The target was a type II toxin-antitoxin system PemK/MazF family toxin.

Target sequence: MAVKANPQPGDVILVEFPFSDVEGSKQRPAVVVSASSYPDCENEVIVLMITSQIQRAVCETDCQLWDWREAGLTTPSAVRCRPATIRMERVKSILGRLSEPDWQAVRECLRRAFGI

Starting binder sequence: SFVEDNLNLIAKAGGRTLLESFFNIFYGDDDDDGDDYLEQRRVKEELKEIMSEEEYDELAQALAELAQEDPDEARRLFNAAMRRAANQ

Structure prediction before any mutation:
Amino acid sequence: MAVKANPQPGDVILVEFPFSDVEGSKQRPAVVVSASSYPDCENEVIVLMITSQIQRAVCETDCQLWDWREAGLTTPSAVRCRPATIRMERVKSILGRLSEPDWQAVRECLRRAFGI
Amino acid sequence: SFVEDNLNLIAKAGGRTLLESFFNIFYGDDDDDGDDYLEQRRVKEELKEIMSEEEYDELAQALAELAQEDPDEARRLFNAAMRRAANQ
């Protein structure tokens, strides 16, 4: 297991992905949106992916991050509301967590995306 | 402009390879190459040999805003800097 404790909602983590056309892998940032107990059942976490290519995050449900530095990111970034279920063994590290204002903005984007 | 001046600085001090790596943070190909966090951290650490962390953060913010507001202009500025790096 790459991390010691379950990630909390609002945590910014690195998730391992294989390269699509060569050997190796990369680590992509994501924000945890599942409850802290969610991995207890199936050893999975639900995340939204984070991208530095902000020009691609144009949907009403996408969310630019204001406090990207505080979250442990190295460049301005946005959360794309494209939920994914990720096995915990692919969670490589916790970089930090979203600031409270950014976390509230992400929660609002999720609400809109799910129609709740 | 601020963005243009700093892209030219990177081209001069770091050459084509570093400039291209920096460009890919904002304009990766269709396979999301710009979302490789460890590569982005490596690029930031290399740029910190040329500028301060605060200067990097300002440049990255300005470029991200330009790429969002006028992606064709951002790409044009990168392409011009790449030509200068090739010409010395």

Every structure and outcome described here was computed rather than measured, so anything said about binding is a prediction.

The first step swapped D32L, L38Y, A64N and A67R into the binder, which then ranked worse than the start. Binder Arg67 reached the backbone of target Ser52 and Pro76, but position 32 gave up its backbone hydrogen bond to target Lys26, and binder Phe26 lost its bond to target Gln55. The losses may have outweighed the gains, and the start remained the incumbent.

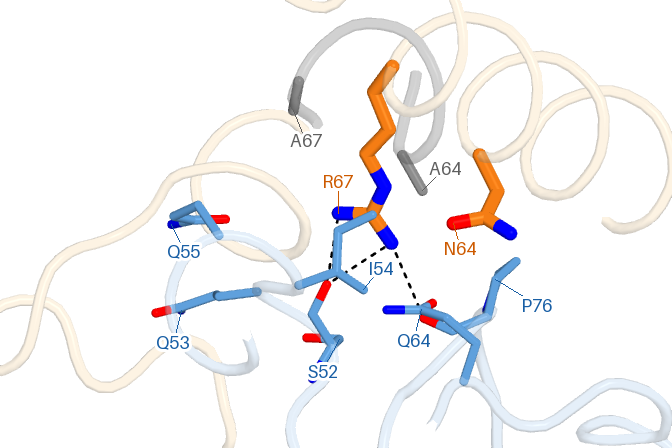
Binder swaps A67R and A64N near target Ser52, Ile54 and Pro76, with old side chains gray, new ones orange and target residues blue. Each close-up shows one of several predicted models, with close polar atoms joined by dashes; the text goes by what most predictions agree on, which may be fewer bonds.

With G28Y, D30W, D36I and Q40N, step two ranked far worse. Binder Gly28 had hydrogen-bonded to target Arg56, and binder Gln40 to target Ser52, but the variant could not be placed reliably. Bulky hydrophobic residues may have suited this acidic loop poorly, given the basic target residues nearby.

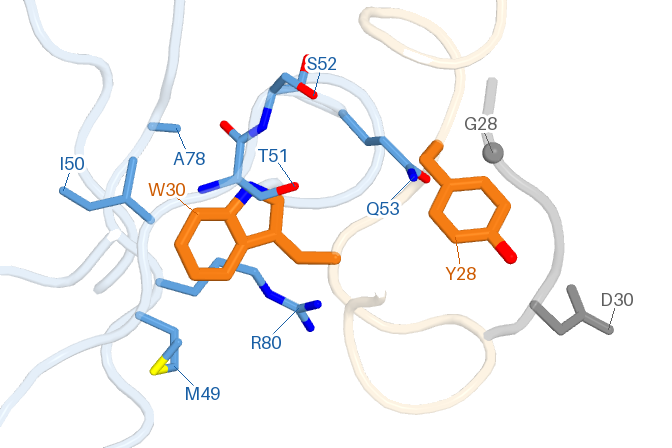
Binder swaps D30W and G28Y, overlaid on the earlier complex, near target Met49, Gln53 and Arg80.

Step three, Q40R, A60Q, Q61D and A67T, also ranked far worse. In the incumbent, binder Ala60 and Gln61 rested against target Pro76, and the glutamine hydrogen-bonded to target Trp68. No dependable complex emerged to show which swap did the damage.

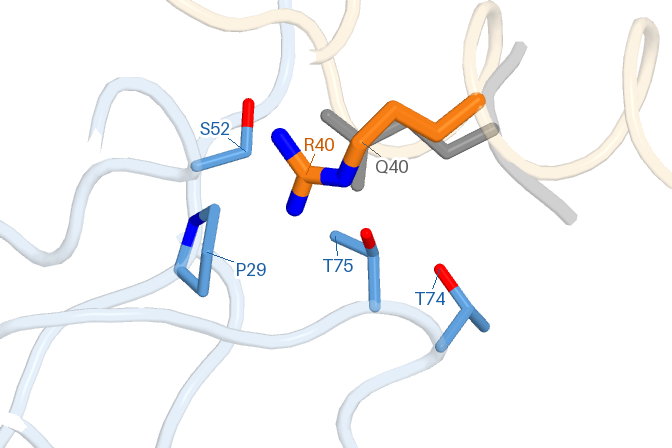
Binder swap Q40R beside target Ser52, Thr74 and Thr75.

The swaps D35N, Q40R, A60W and Q61R left step four ranking worse. Binder Asn35 lacked the aspartate's hydrogen bonds to target Thr51 and Ser52, and binder Arg61 no longer bonded to target Trp68. Binder Trp60 reached target Ser52 and Thr75 while binder Ile25 lost both, suggesting that the large ring displaced its neighbor.

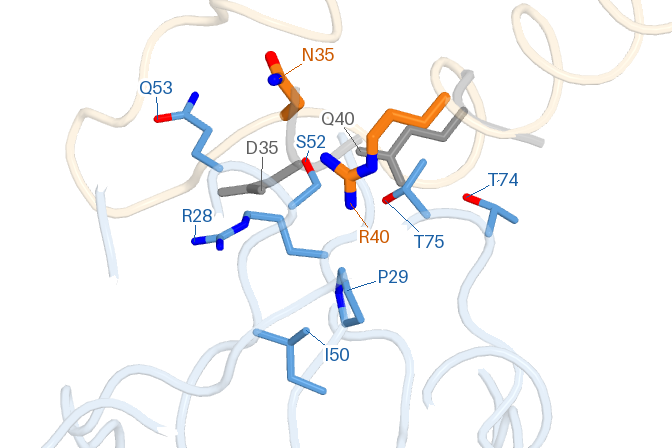
Binder swaps D35N and Q40R near target Arg28, Ser52 and Thr74.

Step five brought A13K, Y27F, D32G and G34D, and ranked better, becoming the incumbent. In the binder's loop, Asp34 formed a salt bridge with target Lys26, replacing the glycine's backbone bond to target Ser52. Binder Phe27 and Gly32 only grazed the target, and Lys13 made no lasting contact. The charge pair and added flexibility at 32 may have helped, though neither was tested alone.

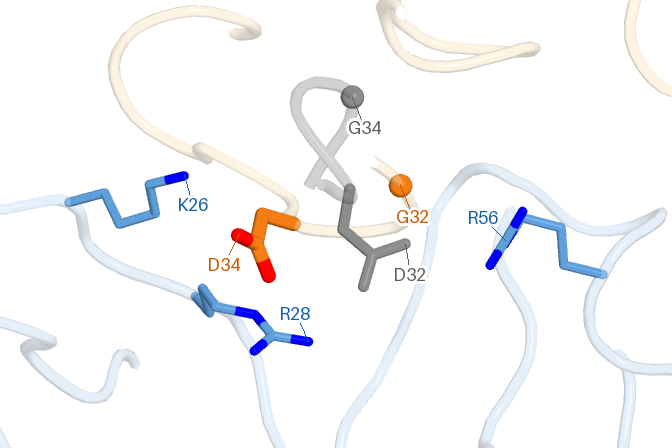
Binder swaps G34D and D32G near target Lys26, Arg28 and Arg56, with the old binder overlaid on the new complex.

In step six, D36Q, Q61L, A64E and Q68H ranked far worse than the new incumbent. They replaced the binder glutamines that hydrogen-bonded to target Trp68 and Gln64, and put a charge where binder Ala64 met target Pro76. Either could have hurt, but the modelled arrangement was too uncertain to tell.

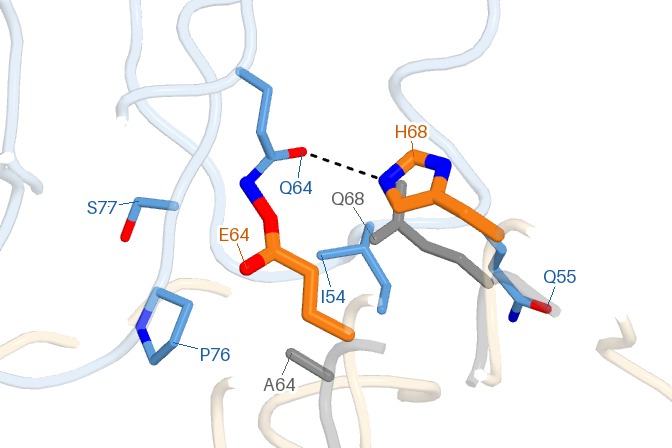
Binder swaps A64E and Q68H near target Ile54, Gln64 and Pro76.

Step seven combined I25L, D34P, K44F and D57E and ranked worse. Binder Pro34 could not keep the salt bridge to target Lys26, and binder Glu57, though still acidic, lost the one to target Arg69. Binder Leu25 also slipped off target Thr75, so even the conservative swaps came with altered contacts.

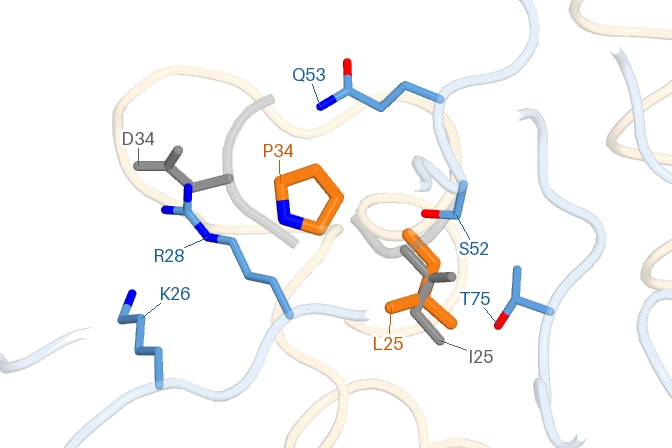
Binder swaps I25L and D34P near target Lys26, Gln53 and Thr75.

After D33L, R41A, D57A and A60T in step eight, the design ranked far worse. Alanine could not reproduce the salt bridge from binder Asp57 to target Arg69, and the loop lost an acid too. Poorer charge matching was a possible cause, with no trustworthy complex to confirm it.

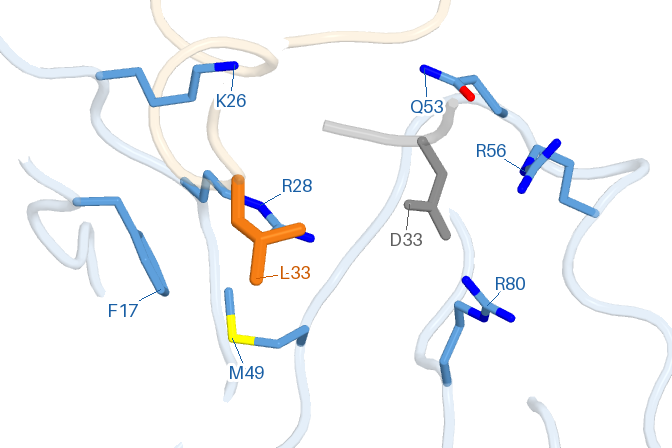
Binder swap D33L, overlaid on the earlier complex, near target Lys26, Arg28 and Arg80.

Step nine made A11G, Q40H, A64G and Q68L, ranked better and took over as incumbent. On the binder's fourth helix, Leu68 lay against target Ile54, Gln55 and Gln64, giving up the glutamine's hydrogen bond for a nonpolar surface that plausibly suited the isoleucine. Binder His40 and Gly64 made only glancing contact, and Gly11 nothing steady. Elsewhere, binder Asp33 gained a salt bridge to target Arg82, and binder Phe26 and Phe27 settled against target Thr75 and Gln55, respectively. The benefit may therefore have been spread across the interface.

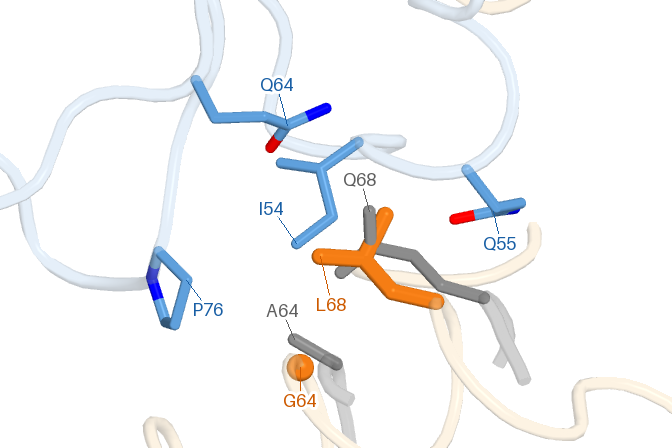
Binder swaps Q68L and A64G near target Ile54, Gln55, Gln64 and Pro76.

F27Y, D33W, R41Y and G64F together ranked far worse in step ten. Binder Trp33 found a hydrophobic patch including target Phe17, Val47 and Met49, but surrendered the aspartate's salt bridges to target Arg80 and Arg82. Binder Asp34 also parted from target Lys26. The extra packing, including that of binder Phe64, apparently did not compensate.

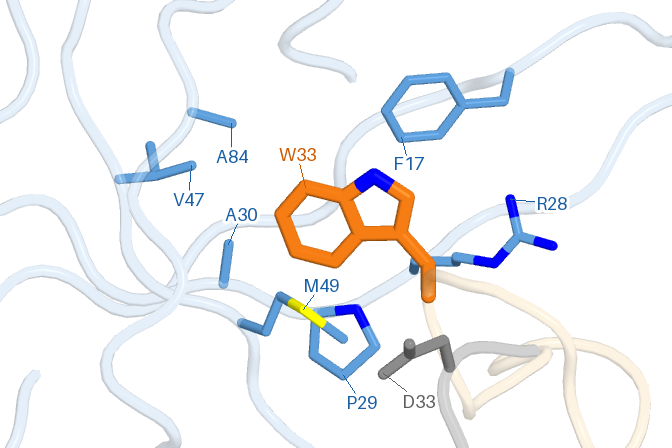
Binder swap D33W among target Phe17, Arg28, Val47 and Met49.

Step eleven, with F27Y, D33N, R41N and L68M, ranked worse. Binder Tyr27 and Met68 kept their predecessors' partners, whereas neutral Asn33 lost the links to target Arg28, Arg80 and Arg82. That made the missing charge a reasonable suspect, though an unproven one.

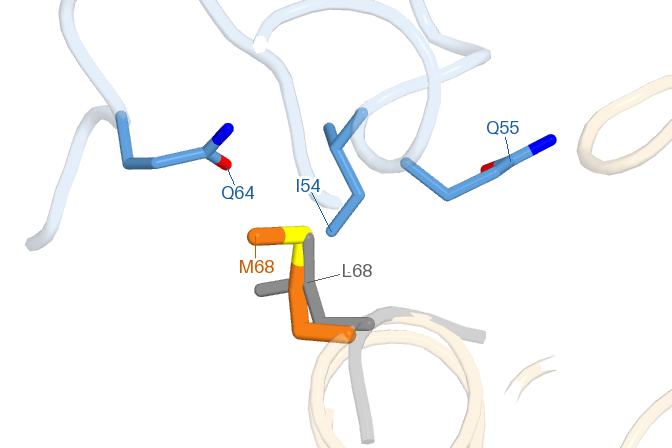
Binder swap L68M beside target Ile54, Gln55 and Gln64.

The twelfth step introduced F27H, D31Y, D35E and L68N and ranked worse. Binder Glu35 added a salt bridge to target Arg28, but binder Asp33 let go of target Arg28 and Arg80. Binder His27 and Asn68 also packed less against target Gln55, so the more polar side chains may have offset any gain in the loop.

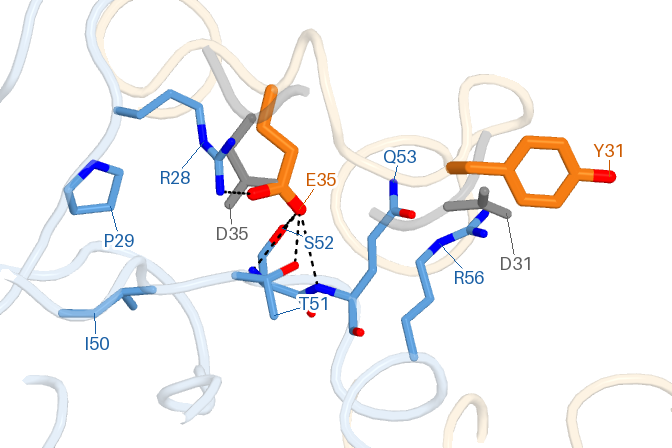
Binder swaps D35E and D31Y near target Arg28, Thr51 and Arg56.

Carrying D33E, Y56F, G64L and L68Y, step thirteen ranked far worse. Binder Glu33 lost the arginine salt bridges, and binder Phe56 lacked the hydroxyl that had bonded to the backbone of target Thr74. Binder Leu64 now touched target Ile54 while binder Tyr68 no longer did, perhaps reflecting crowding along the helix.

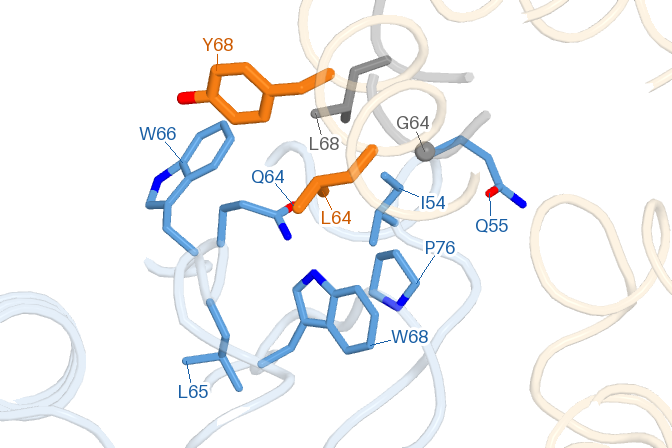
Binder swaps G64L and L68Y near target Ile54, Gln64 and Trp66.

Step fourteen tried Y37R, L38I, Q61W and L68I, and the result ranked far worse. Binder Tyr37, on the third helix, had nestled against target Leu14, Thr74 and Leu95 while hydrogen-bonding to the backbone of target Gly72. Arginine probably fitted that largely nonpolar site badly, although the variant's placement was unresolved.

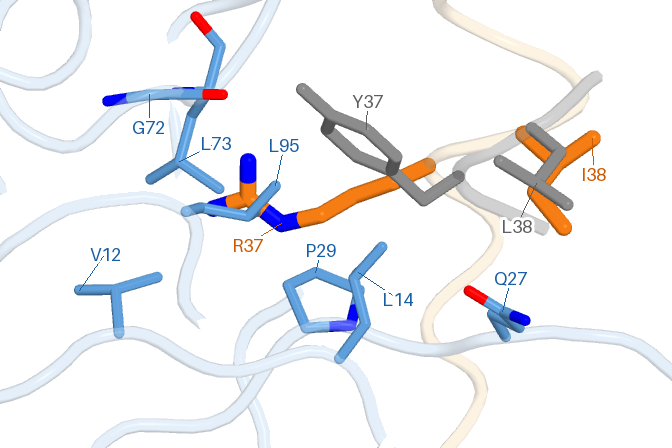
Binder swaps Y37R and L38I, overlaid on the earlier complex, near target Leu14, Gln27 and Leu95.

Next came F27I, Y56A, D57H and A60F, and step fifteen ranked far worse. Binder His57 still lay against target Trp68 and Arg69, but binder Ala56 lost the tyrosine's bond to target Thr74. Binder Phe60 pressed onto that threonine as binder Tyr37 came off it, possibly another case of bulk displacing a useful contact.

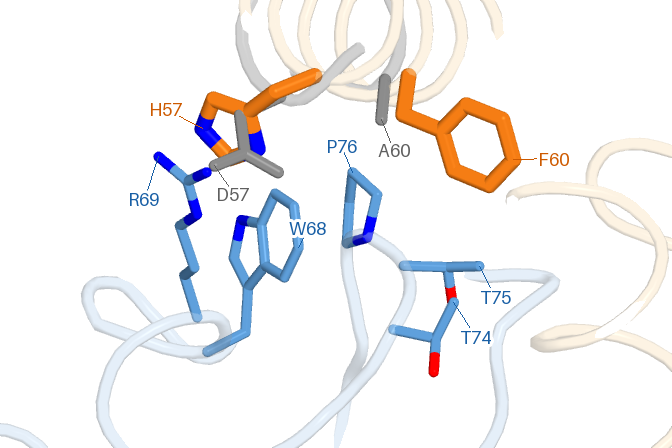
Binder swaps A60F and D57H near target Trp68, Arg69, Thr74 and Thr75.

For step sixteen the swaps were D31I, G32E, Y56D and A67K, which ranked far worse. Binder Gly32 had made a backbone hydrogen bond to target Thr51, and binder Tyr56 had reached target Thr74. Restricting the glycine's flexible backbone or removing the tyrosine may have mattered, but no credible complex was predicted.

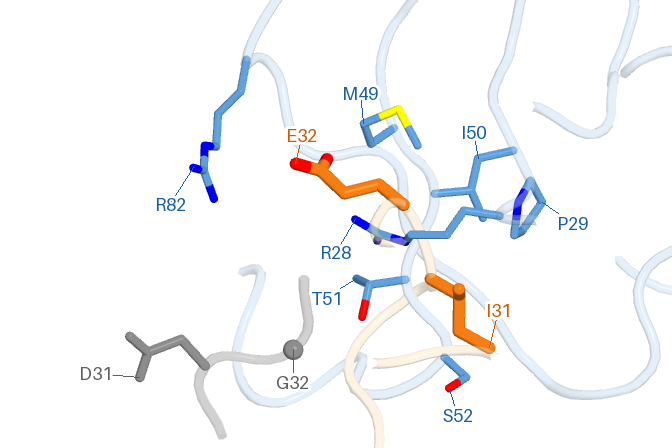
Binder swaps G32E and D31I, overlaid on the earlier complex, near target Arg28, Thr51 and Arg82.

Step seventeen, G32Y, D35W, Y56N and G64Y, likewise ranked far worse. Large rings replaced both glycines and binder Asp35, a hydrogen-bond partner of target Ser52, while binder Tyr56 was removed again. Crowding was plausible, though the new contacts could not be determined.

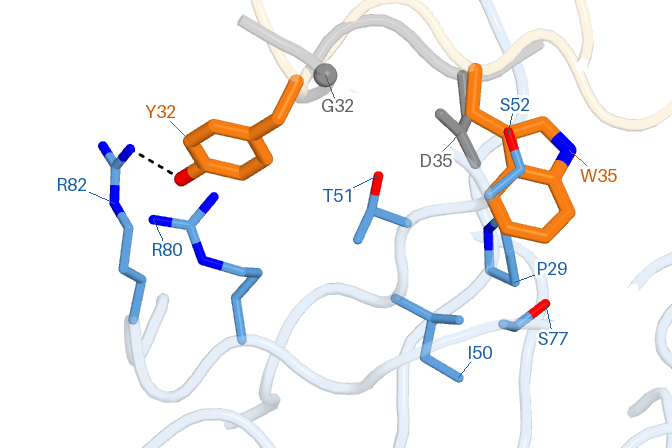
Binder swaps D35W and G32Y near target Thr51, Ser52 and Arg80.

With D33E, D34E, D35P and E69R, step eighteen ranked about the same, and the incumbent stayed. Binder Glu33 and Pro35 lost the aspartates' polar links, and binder Arg69 made no steady contact. However, binder Glu34 hydrogen-bonded to target Thr51, and binder Gly32 gained backbone bonds to target Gln53 and Arg56. The rearranged loop seemingly made up for its lost salt bridges.

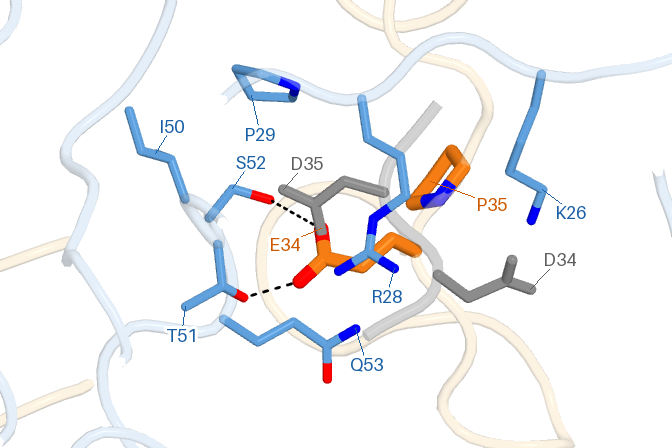
Binder swaps D34E and D35P near target Lys26, Thr51 and Gln53.

The best design overall was that of step nine, which ranked far better than the start and had a confidently predicted interface. It carried A13K, Y27F, D32G and G34D from step five, plus A11G, Q40H, A64G and Q68L.

Final binder sequence: SFVEDNLNLIGKKGGRTLLESFFNIFFGDDDGDDDDYLEHRRVKEELKEIMSEEEYDELAQALGELALEDPDEARRLFNAAMRRAANQ

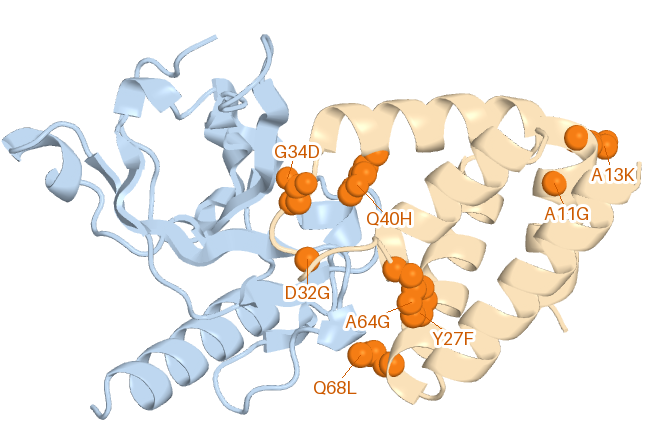
The whole final complex, with the target pale blue, the binder pale orange and side chains that differ from the start as orange spheres.

Because swaps always came in groups, the preferences at single positions remained inferences. The predictions favored a flexible, acidic binder loop, with glycine at 32, Asp33 facing target Arg80 and Arg82, Asp34 facing target Lys26, and Asp35 bonding to target Ser52. Another acidic arrangement did about as well, so those exact pairings were not essential.

On the binder's helices, they favored hydrophobic residues at 25 to 27 against target Thr75 and Gln55, tyrosine at 37 against target Leu14 and Leu95, and tyrosine at 56 reaching the backbone of target Thr74. They also favored keeping binder Asp57 and Gln61 beside target Trp68, with leucine at 68 against target Ile54. They disfavored designs that enlarged binder positions 32, 60 or 64, replaced Tyr56, or traded loop acids for bulky hydrophobic residues, even when those swaps added contacts.